# A minibinder against a YbgC/FadM family thioesterase

Our target is a YbgC/FadM family acyl-CoA thioesterase from Actinomycetota.

Target sequence: MVRETVLRVRYSEIDAQGHVNNANYLSYFEVGRVEWLRDAGHSYREMEERGYGFVVVEALVRYRRAAYFDDELKIRTEISDLSRASVQFAYEVLREDGLVATGHTRHAYVDLASGKPIRMPKELDLLGSG

Starting binder: NPDERLKDIYNAAGFRVILFAVEGQAAFKFVAEDEDGEQATILIRVPPDGFTEEDEERAKRRVEEILAEIAREEAAR

Modelled complex:
Amino acid sequence: MVRETVLRVRYSEIDAQGHVNNANYLSYFEVGRVEWLRDAGHSYREMEERGYGFVVVEALVRYRRAAYFDDELKIRTEISDLSRASVQFAYEVLREDGLVATGHTRHAYVDLASGKPIRMPKELDLLGSG
Amino acid sequence: NPDERLKDIYNAAGFRVILFAVEGQAAFKFVAEDEDGEQATILIRVPPDGFTEEDEERAKRRVEEILAEIAREEAAR
């Protein structure tokens, strides 16, 4: 299931060269992932209250075009790989004239108290959310 | 050394490797860059017990996927 989230580039996200600092794309991915999960019925806050969460173990960003202050960006987010041990989200960051960035993040499910990896919690059935 | 083998996989594919800390944990940053700037960045946290053979195989597949994607995009121009 692909879901879209819209955001607008803020001045604090711009580097000295006048465009979005490359490190901010991971934050844009996070916005898309958090909203994807919320729309699927799984808020990060509720997961934390139940004692489990996600830890990013790998991230990829591909930079296609620069983005600038006040650009409106669409973040298209979907699950691209899923197992009992991990979930991978894929992202496209778009402006009206095309792709700005693409990438993915891979996450382990963790028990928050111990910090140790766990299998996908029963309450977090992502297989049906697709 | 599994950490060195992981770095070697990315280096052999042309990525520049940077070791750094993320929130006090070791991580690798691999950068594919051409004359127009950064084309791709990969961040991988170093697990407490080090990388495994499964991690190395995942790295090889990832590198192949990224390079294939770059090649397809260049061909589509």
């Amino acid at each position: 299931m692909v879901r879209e989230t819209v955001l607008r580039v803020r001045y604090s996200e711009i580097d000295a060269q006048g465009h979005v600092n490359n490190a901010n794309y991971l934050s844009y991915f996070e916005v898309g992932r958090v909203e994807w999960l919320r729309d699927a019925g799984h808020s990060y806050r509720e997961m934390e209250e139940r004692g489990y969460g996600f830890v990013v173990v790998e991230a990829l960003v591909r930079y296609r075009r620069a983005a600038y202050f006040d650009d409106e960006l669409k973040i298209r987010t979907e699950i691209s790989d899923l197992s009992r041990a991990s979930v991978q989200f894929a992202y496209e960051v778009l402006r009206e004239d095309g792709l700005v960035a693409t990438g993915h993040t891979r996450h382990a499910y963790v028990d928050l108290a111990s910090g140790k990896p766990i299998r996908m919690p029963k309450e977090l059935d992502l297989l049906g959310s697709g | 050394n599994p950490d060195e083998r992981l770095k070697d996989i990315y280096n052999a594919a042309g990525f520049r490797v940077i070791l750094f800390a993320v929130e006090g944990q070791a991580a690798f940053k691999f950068v594919a860059e051409d004359e127009d700037g950064e084309q791709a960045t990969i961040l991988i946290r170093v697990p407490p017990d080090g990388f495994t053979e499964e991690d190395e195989e995942r790295a090889k597949r990832r590198v192949e996927e990224i390079l294939a994607e770059i090649a397809r995009e260049e061909a589509a121009r």

Every structure and every verdict on binding here comes from computation, not from experiment.

## The paired strands and the helix beside them

We begin with p.Gln39Glu, on the binder's fourth strand, where glutamine makes backbone hydrogen bonds with target Arg62 and Tyr63. The mutant scores far below the starting design, which remains the incumbent. No reliable bound structure emerges, and the original contacts do not explain why an acid fares so poorly near an arginine.

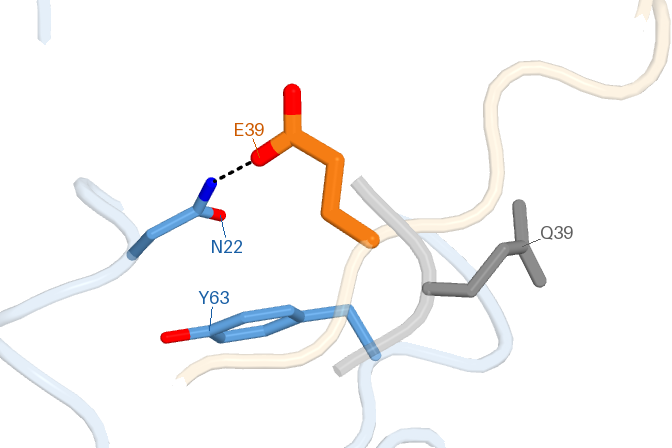
Here is p.Gln39Glu with target Asn22 and Tyr63, the old side chain in gray, the new in orange and target residues in blue. Here and below, any dashes link polar atoms that lie close in one sampled model; the text counts only contacts that most of the models share.

Next comes p.Ala40Asp + p.Glu69Tyr. The strand's Ala40 rests against target Arg62, while Glu69, on the binder's helix, forms salt bridges with target Arg62 and Arg64. Predicted binding is essentially unchanged, so the incumbent stays. Asp40 gains a salt bridge to target Arg62, and Tyr69 trades its bridges for contact with target Leu60. Gains and losses may cancel.

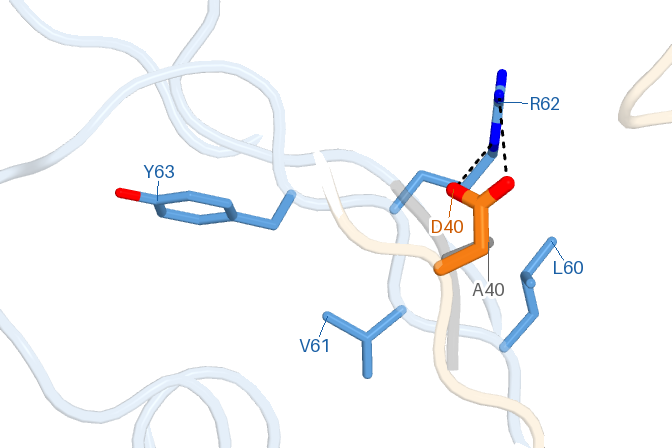
The p.Ala40Asp swap is shown with target Leu60, Val61, Arg62 and Tyr63.

Now consider p.Thr41Ile + p.Arg58Asp. Binder Thr41 pairs with the backbone of target Val61, and both touches and hydrogen-bonds to target Tyr63. The helix's Arg58 sits near the like-charged target Arg106. The combination is computed to be strongly unfavorable and is dropped, with no trustworthy pose. Losing the threonine hydroxyl could matter, but we cannot separate the swaps.

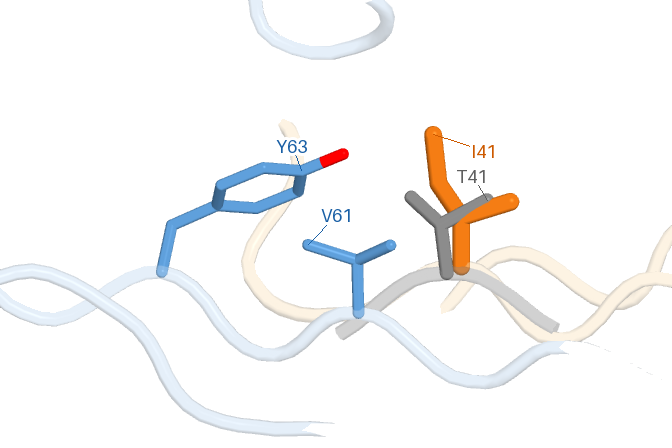
Target Val61 and Tyr63 accompany p.Thr41Ile.

With p.Glu38Val, we replace a strand residue that hydrogen-bonds to target Asn22 and leans on target Tyr63. Predicted binding is improved, and this mutant becomes the incumbent. Valine gives up the hydrogen bond but keeps the ring contact. A nonpolar, strand-friendly side chain probably suits that aromatic surface better than a charged one.

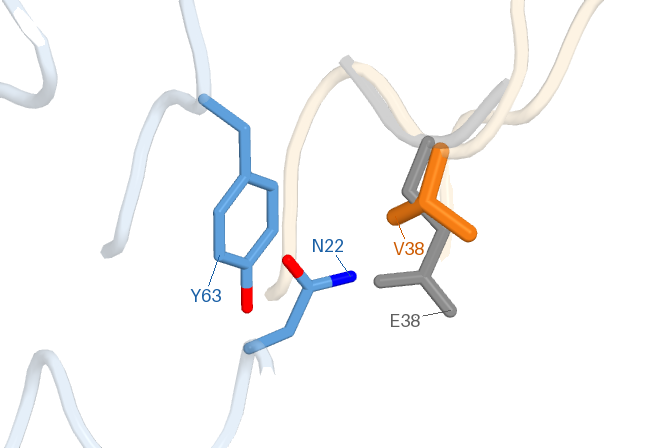
Here p.Glu38Val appears beside target Asn22 and Tyr63.

Then we have p.Gln39Arg + p.Glu57Gln. Binder Gln39 makes those backbone bonds to target Arg62 and Tyr63, while the helix's Glu57 has no lasting target contact. The pair scores above the incumbent, and both swaps carry forward. Arg39 preserves the backbone bonds despite bringing positive charge near target Arg62, and Gln57 stays out of contact. The contacts explain neither the gain nor which swap supplies it.

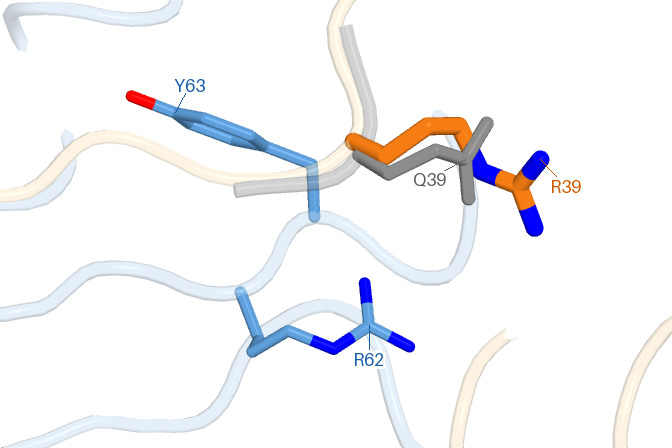
This view shows p.Gln39Arg with target Arg62 and Tyr63.

## The helix and the target's arginines

On the binder's helix, p.Glu73Gln changes a residue that forms salt bridges with target Arg62 and Arg64 and lies against the latter. The swap is predicted to be harmful and is not kept. Glutamine still touches Arg64, but the bridges disappear. Since the two side chains have nearly the same shape, the missing charge is the likely cause.

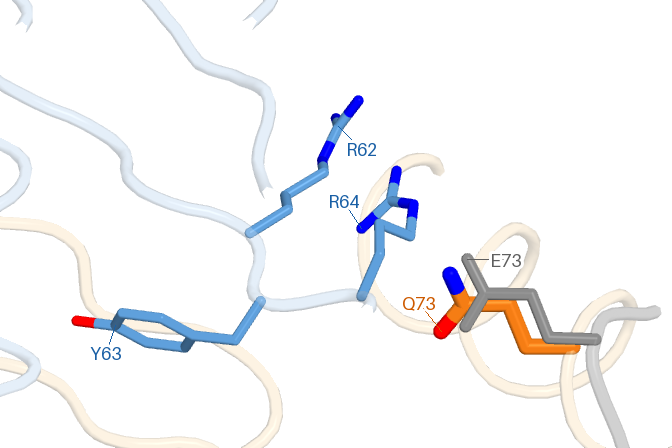
Target Arg62, Tyr63 and Arg64 are drawn with p.Glu73Gln.

At the same position, p.Glu73Ala replaces that bridging glutamate with alanine. Predicted binding is sharply reduced, and glutamate stays. Alanine makes no sustained target contact, so losing reach as well as charge may explain why it fares worse than glutamine.

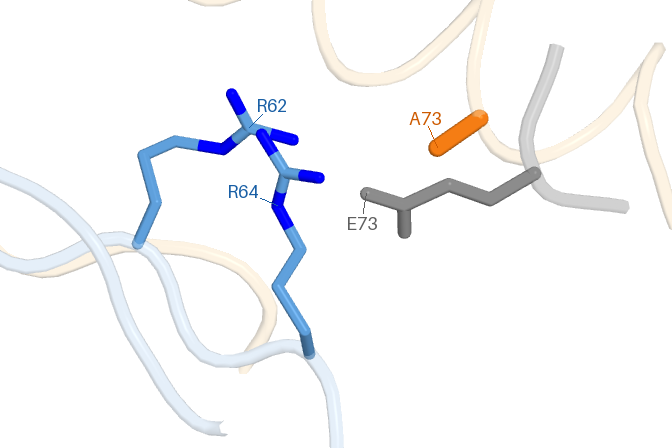
We see p.Glu73Ala with target Arg62 and Arg64.

Earlier in the helix, p.Arg58Tyr replaces the arginine near target Arg106. This mutant scores below the incumbent and is set aside. Tyrosine only grazes target Glu58. Elsewhere, contacts shift: binder Ile42 loses target Leu60, and binder Glu69 loses its bridge to target Arg62. That rearrangement may outweigh any relief from repulsion.

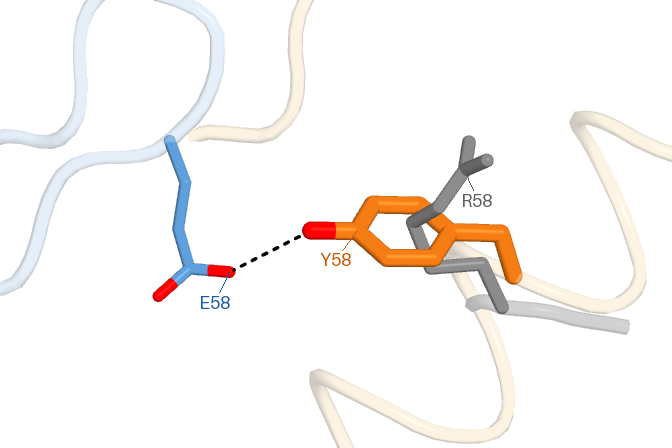
With the old binder laid onto the new pose, p.Arg58Tyr is shown beside target Glu58.

Now p.Glu73Trp puts a large aromatic where glutamate bridges the target's arginines. It is computed to be highly unfavorable, leaving the incumbent in place. Tryptophan lies against target Arg64 but forms no salt bridge. Bulk apparently cannot substitute for negative charge here.

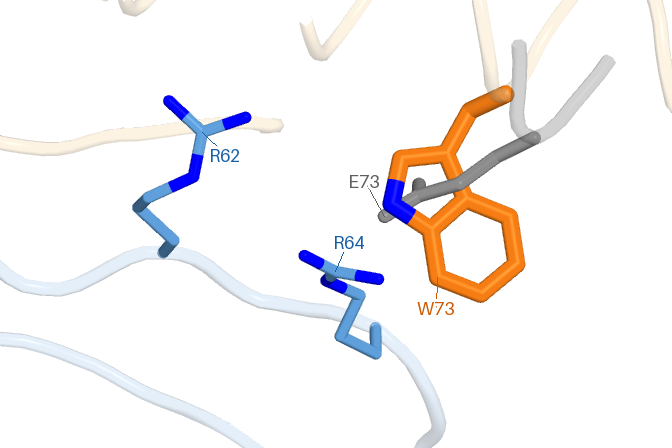
The p.Glu73Trp swap appears with target Arg62 and Arg64.

Near the helix's end, p.Ala75Arg changes a residue with no persistent target contact. It is predicted to be harmless but no real help, so alanine remains. Arginine also fails to engage the target, which probably explains the indifference.

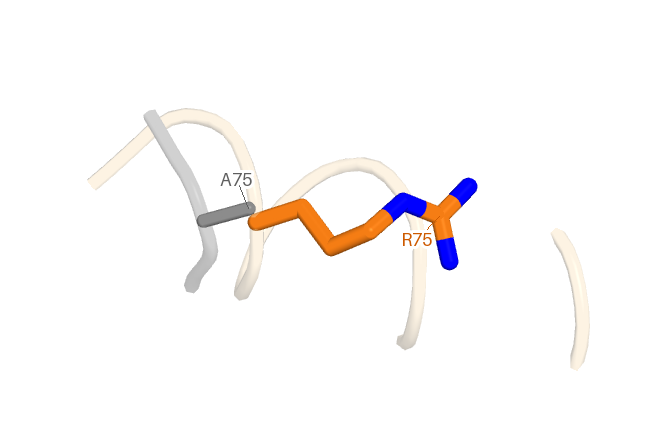
Here is p.Ala75Arg, with no target residue close enough to draw.

## Along the binder's fourth strand

We turn to p.Leu43Asn, where binder leucine pairs through its backbone with target Ala59. Predicted binding is improved, giving us a new incumbent. Asparagine keeps that pairing. Binder Ala40 and Ile70 now touch target Arg62, and binder Ile44 meets target Glu58, although the Glu69 bridge to target Arg62 goes. The benefit may be indirect, through a slight reseating of the binder.

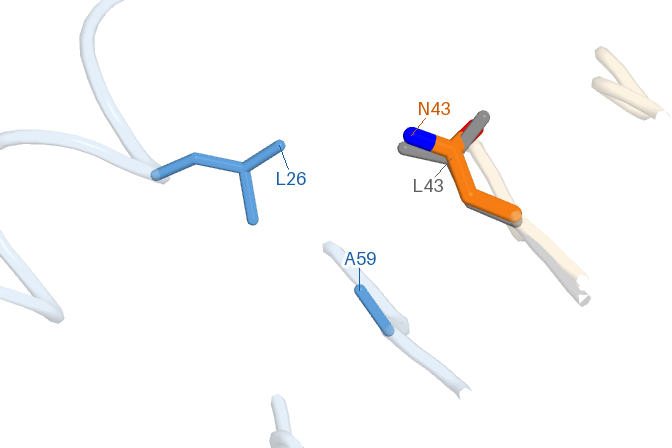
Target Leu26 and Ala59 are drawn with p.Leu43Asn.

With p.Val38Ala, we shorten the binder side chain resting on target Tyr63. The mutant scores far below the incumbent and is discarded. No dependable complex is modelled. A lone methyl group is probably too small to cover the ring, and alanine favors strands less than valine does.

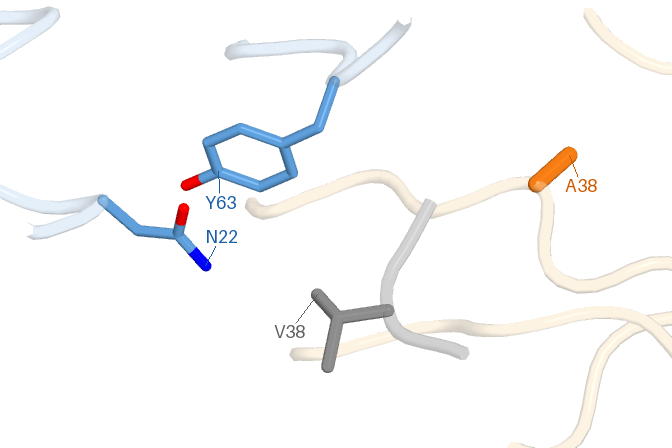
With the variant laid onto the earlier design's pose, p.Val38Ala appears beside target Asn22 and Tyr63.

Next is p.Arg39Met + p.Arg62Lys. Binder Arg39 pairs with the backbone of target Tyr63. The binder's own Arg62, on its helix, lies against target Glu58 and forms a salt bridge with it. Predicted binding is greatly reduced, and neither swap is retained. Without a credible pose, we cannot say which change does the damage.

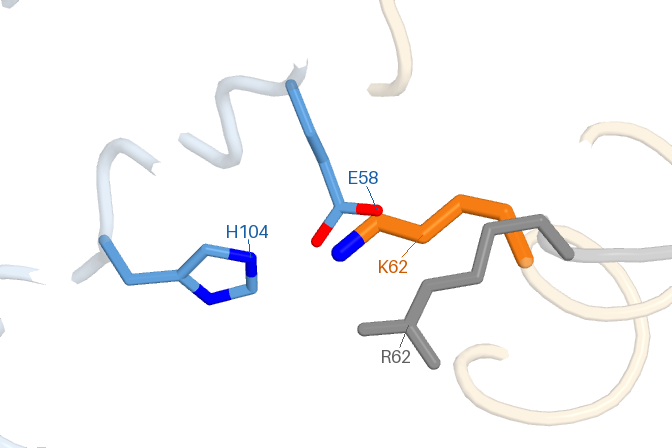
Here p.Arg62Lys is shown with target Glu58 and His104, the variant laid onto the earlier design's pose.

Now take p.Ala40Pro, at the binder alanine that touches target Arg62. It is predicted to be very harmful, so alanine stays. Proline only brushes target Leu60, Val61 and Arg62, while target Tyr63 loses its contact with binder Val38 and its hydrogen bonds with binder Arg39 and Thr41. Proline's constrained backbone probably distorts the strand.

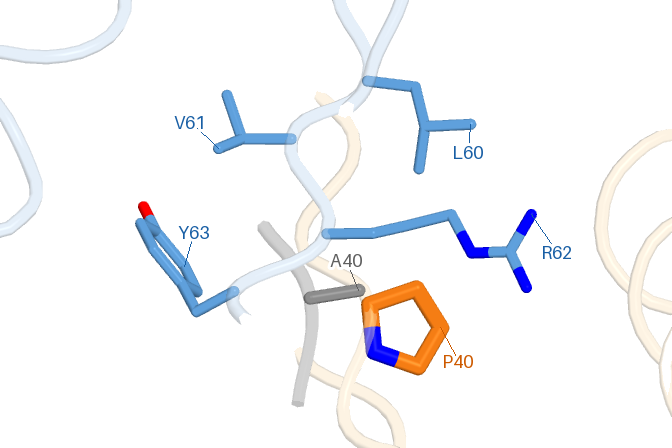
Target Leu60, Val61, Arg62 and Tyr63 are shown with p.Ala40Pro.

Farther along, p.Arg45Ala replaces a binder residue that touches target Val55 and Val57 and pairs with the latter's backbone. The swap is computed to be favorable and joins the incumbent. Alanine keeps both interactions with Val57, losing only Val55. A small nonpolar group may suit this greasy patch better than a long, charged one.

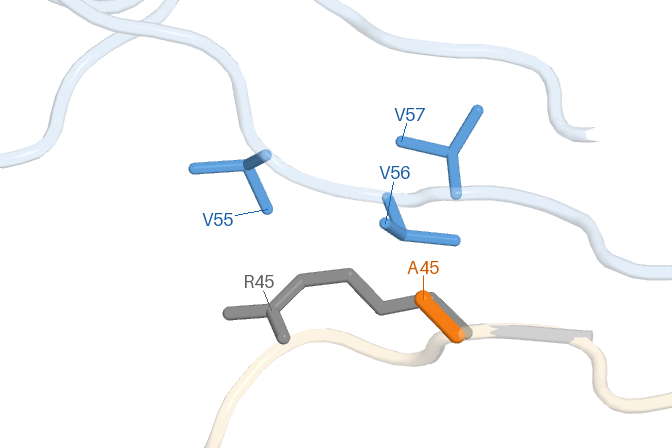
We see p.Arg45Ala alongside target Val55, Val56 and Val57.

In p.Arg39Leu + p.Arg62Lys, we again change the binder arginines that meet target Tyr63 and Glu58, respectively. The pair scores below the incumbent and is not adopted. Leu39 preserves the backbone pairing, and Lys62 keeps the salt bridge but no longer lies snugly against Glu58. That looser fit may contribute, though neither swap is tested alone.

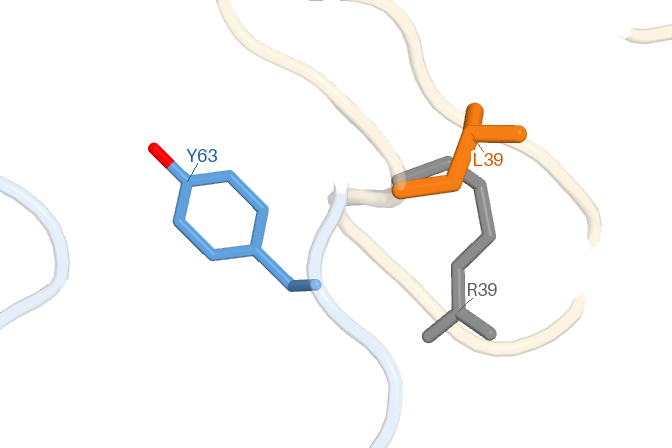
The p.Arg39Leu swap is drawn with target Tyr63.

With p.Ala40Lys, we return to the binder alanine against target Arg62. Predicted binding is heavily reduced, and the incumbent stands. Lysine still touches that arginine but brings a like charge close to it, and binder Val38 loses target Tyr63. Repulsion is a plausible cause, since the mutant carrying aspartate here is tolerated.

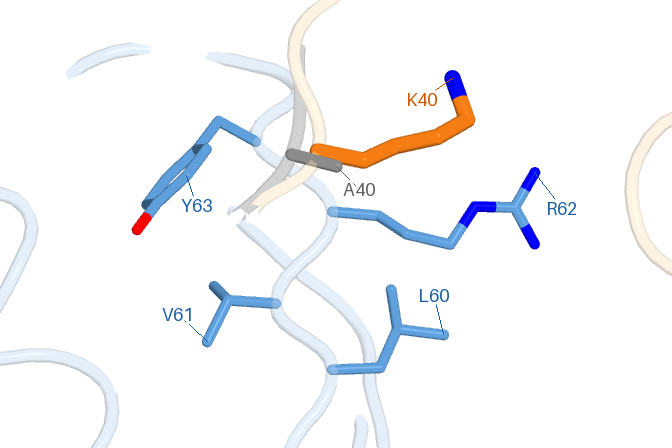
Here p.Ala40Lys appears with target Leu60, Val61, Arg62 and Tyr63.

## The whole interface

The best design carries p.Glu38Val + p.Gln39Arg + p.Leu43Asn + p.Arg45Ala + p.Glu57Gln. It scores far above the starting binder, and its interface is predicted with confidence.

Final binder: NPDERLKDIYNAAGFRVILFAVEGQAAFKFVAEDEDGVRATINIAVPPDGFTEEDEQRAKRRVEEILAEIAREEAAR

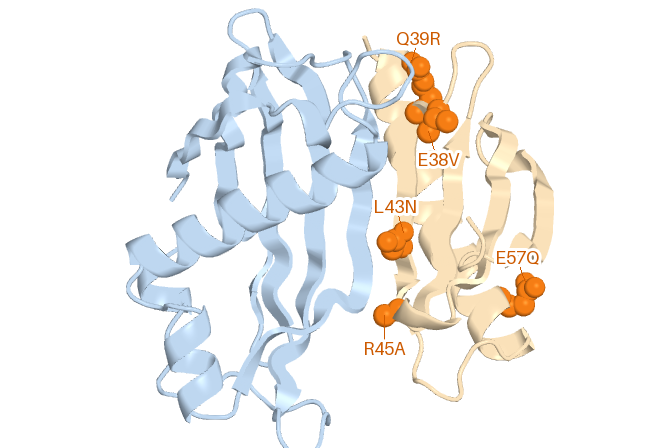
The final complex shows the target in pale blue, the binder in pale orange and the changed side chains as orange spheres.

So what does this target want? The predictions favor an intact strand, with binder positions 39, 41, 43 and 45 pairing with the backbones of target Tyr63, Val61, Ala59 and Val57. They favor valine at 38 against target Tyr63, alanine at 40, asparagine at 43 and a small nonpolar residue at 45. Arginine at 39 fares well, though it arrives together with Gln57. Binder Thr41 keeps its hydrogen bond to target Tyr63, while Ile42 and Ile66 cover target Leu60.

On the binder's helix, the predictions favor an acid at 73 facing the target's arginines. In the final model, binder Glu73 and Glu74 bridge to target Arg62, and binder Arg62 bridges to target Glu58. The predictions argue against alanine at 38, glutamate at 39, proline or lysine at 40, tyrosine at 58 and losing the negative charge at 73.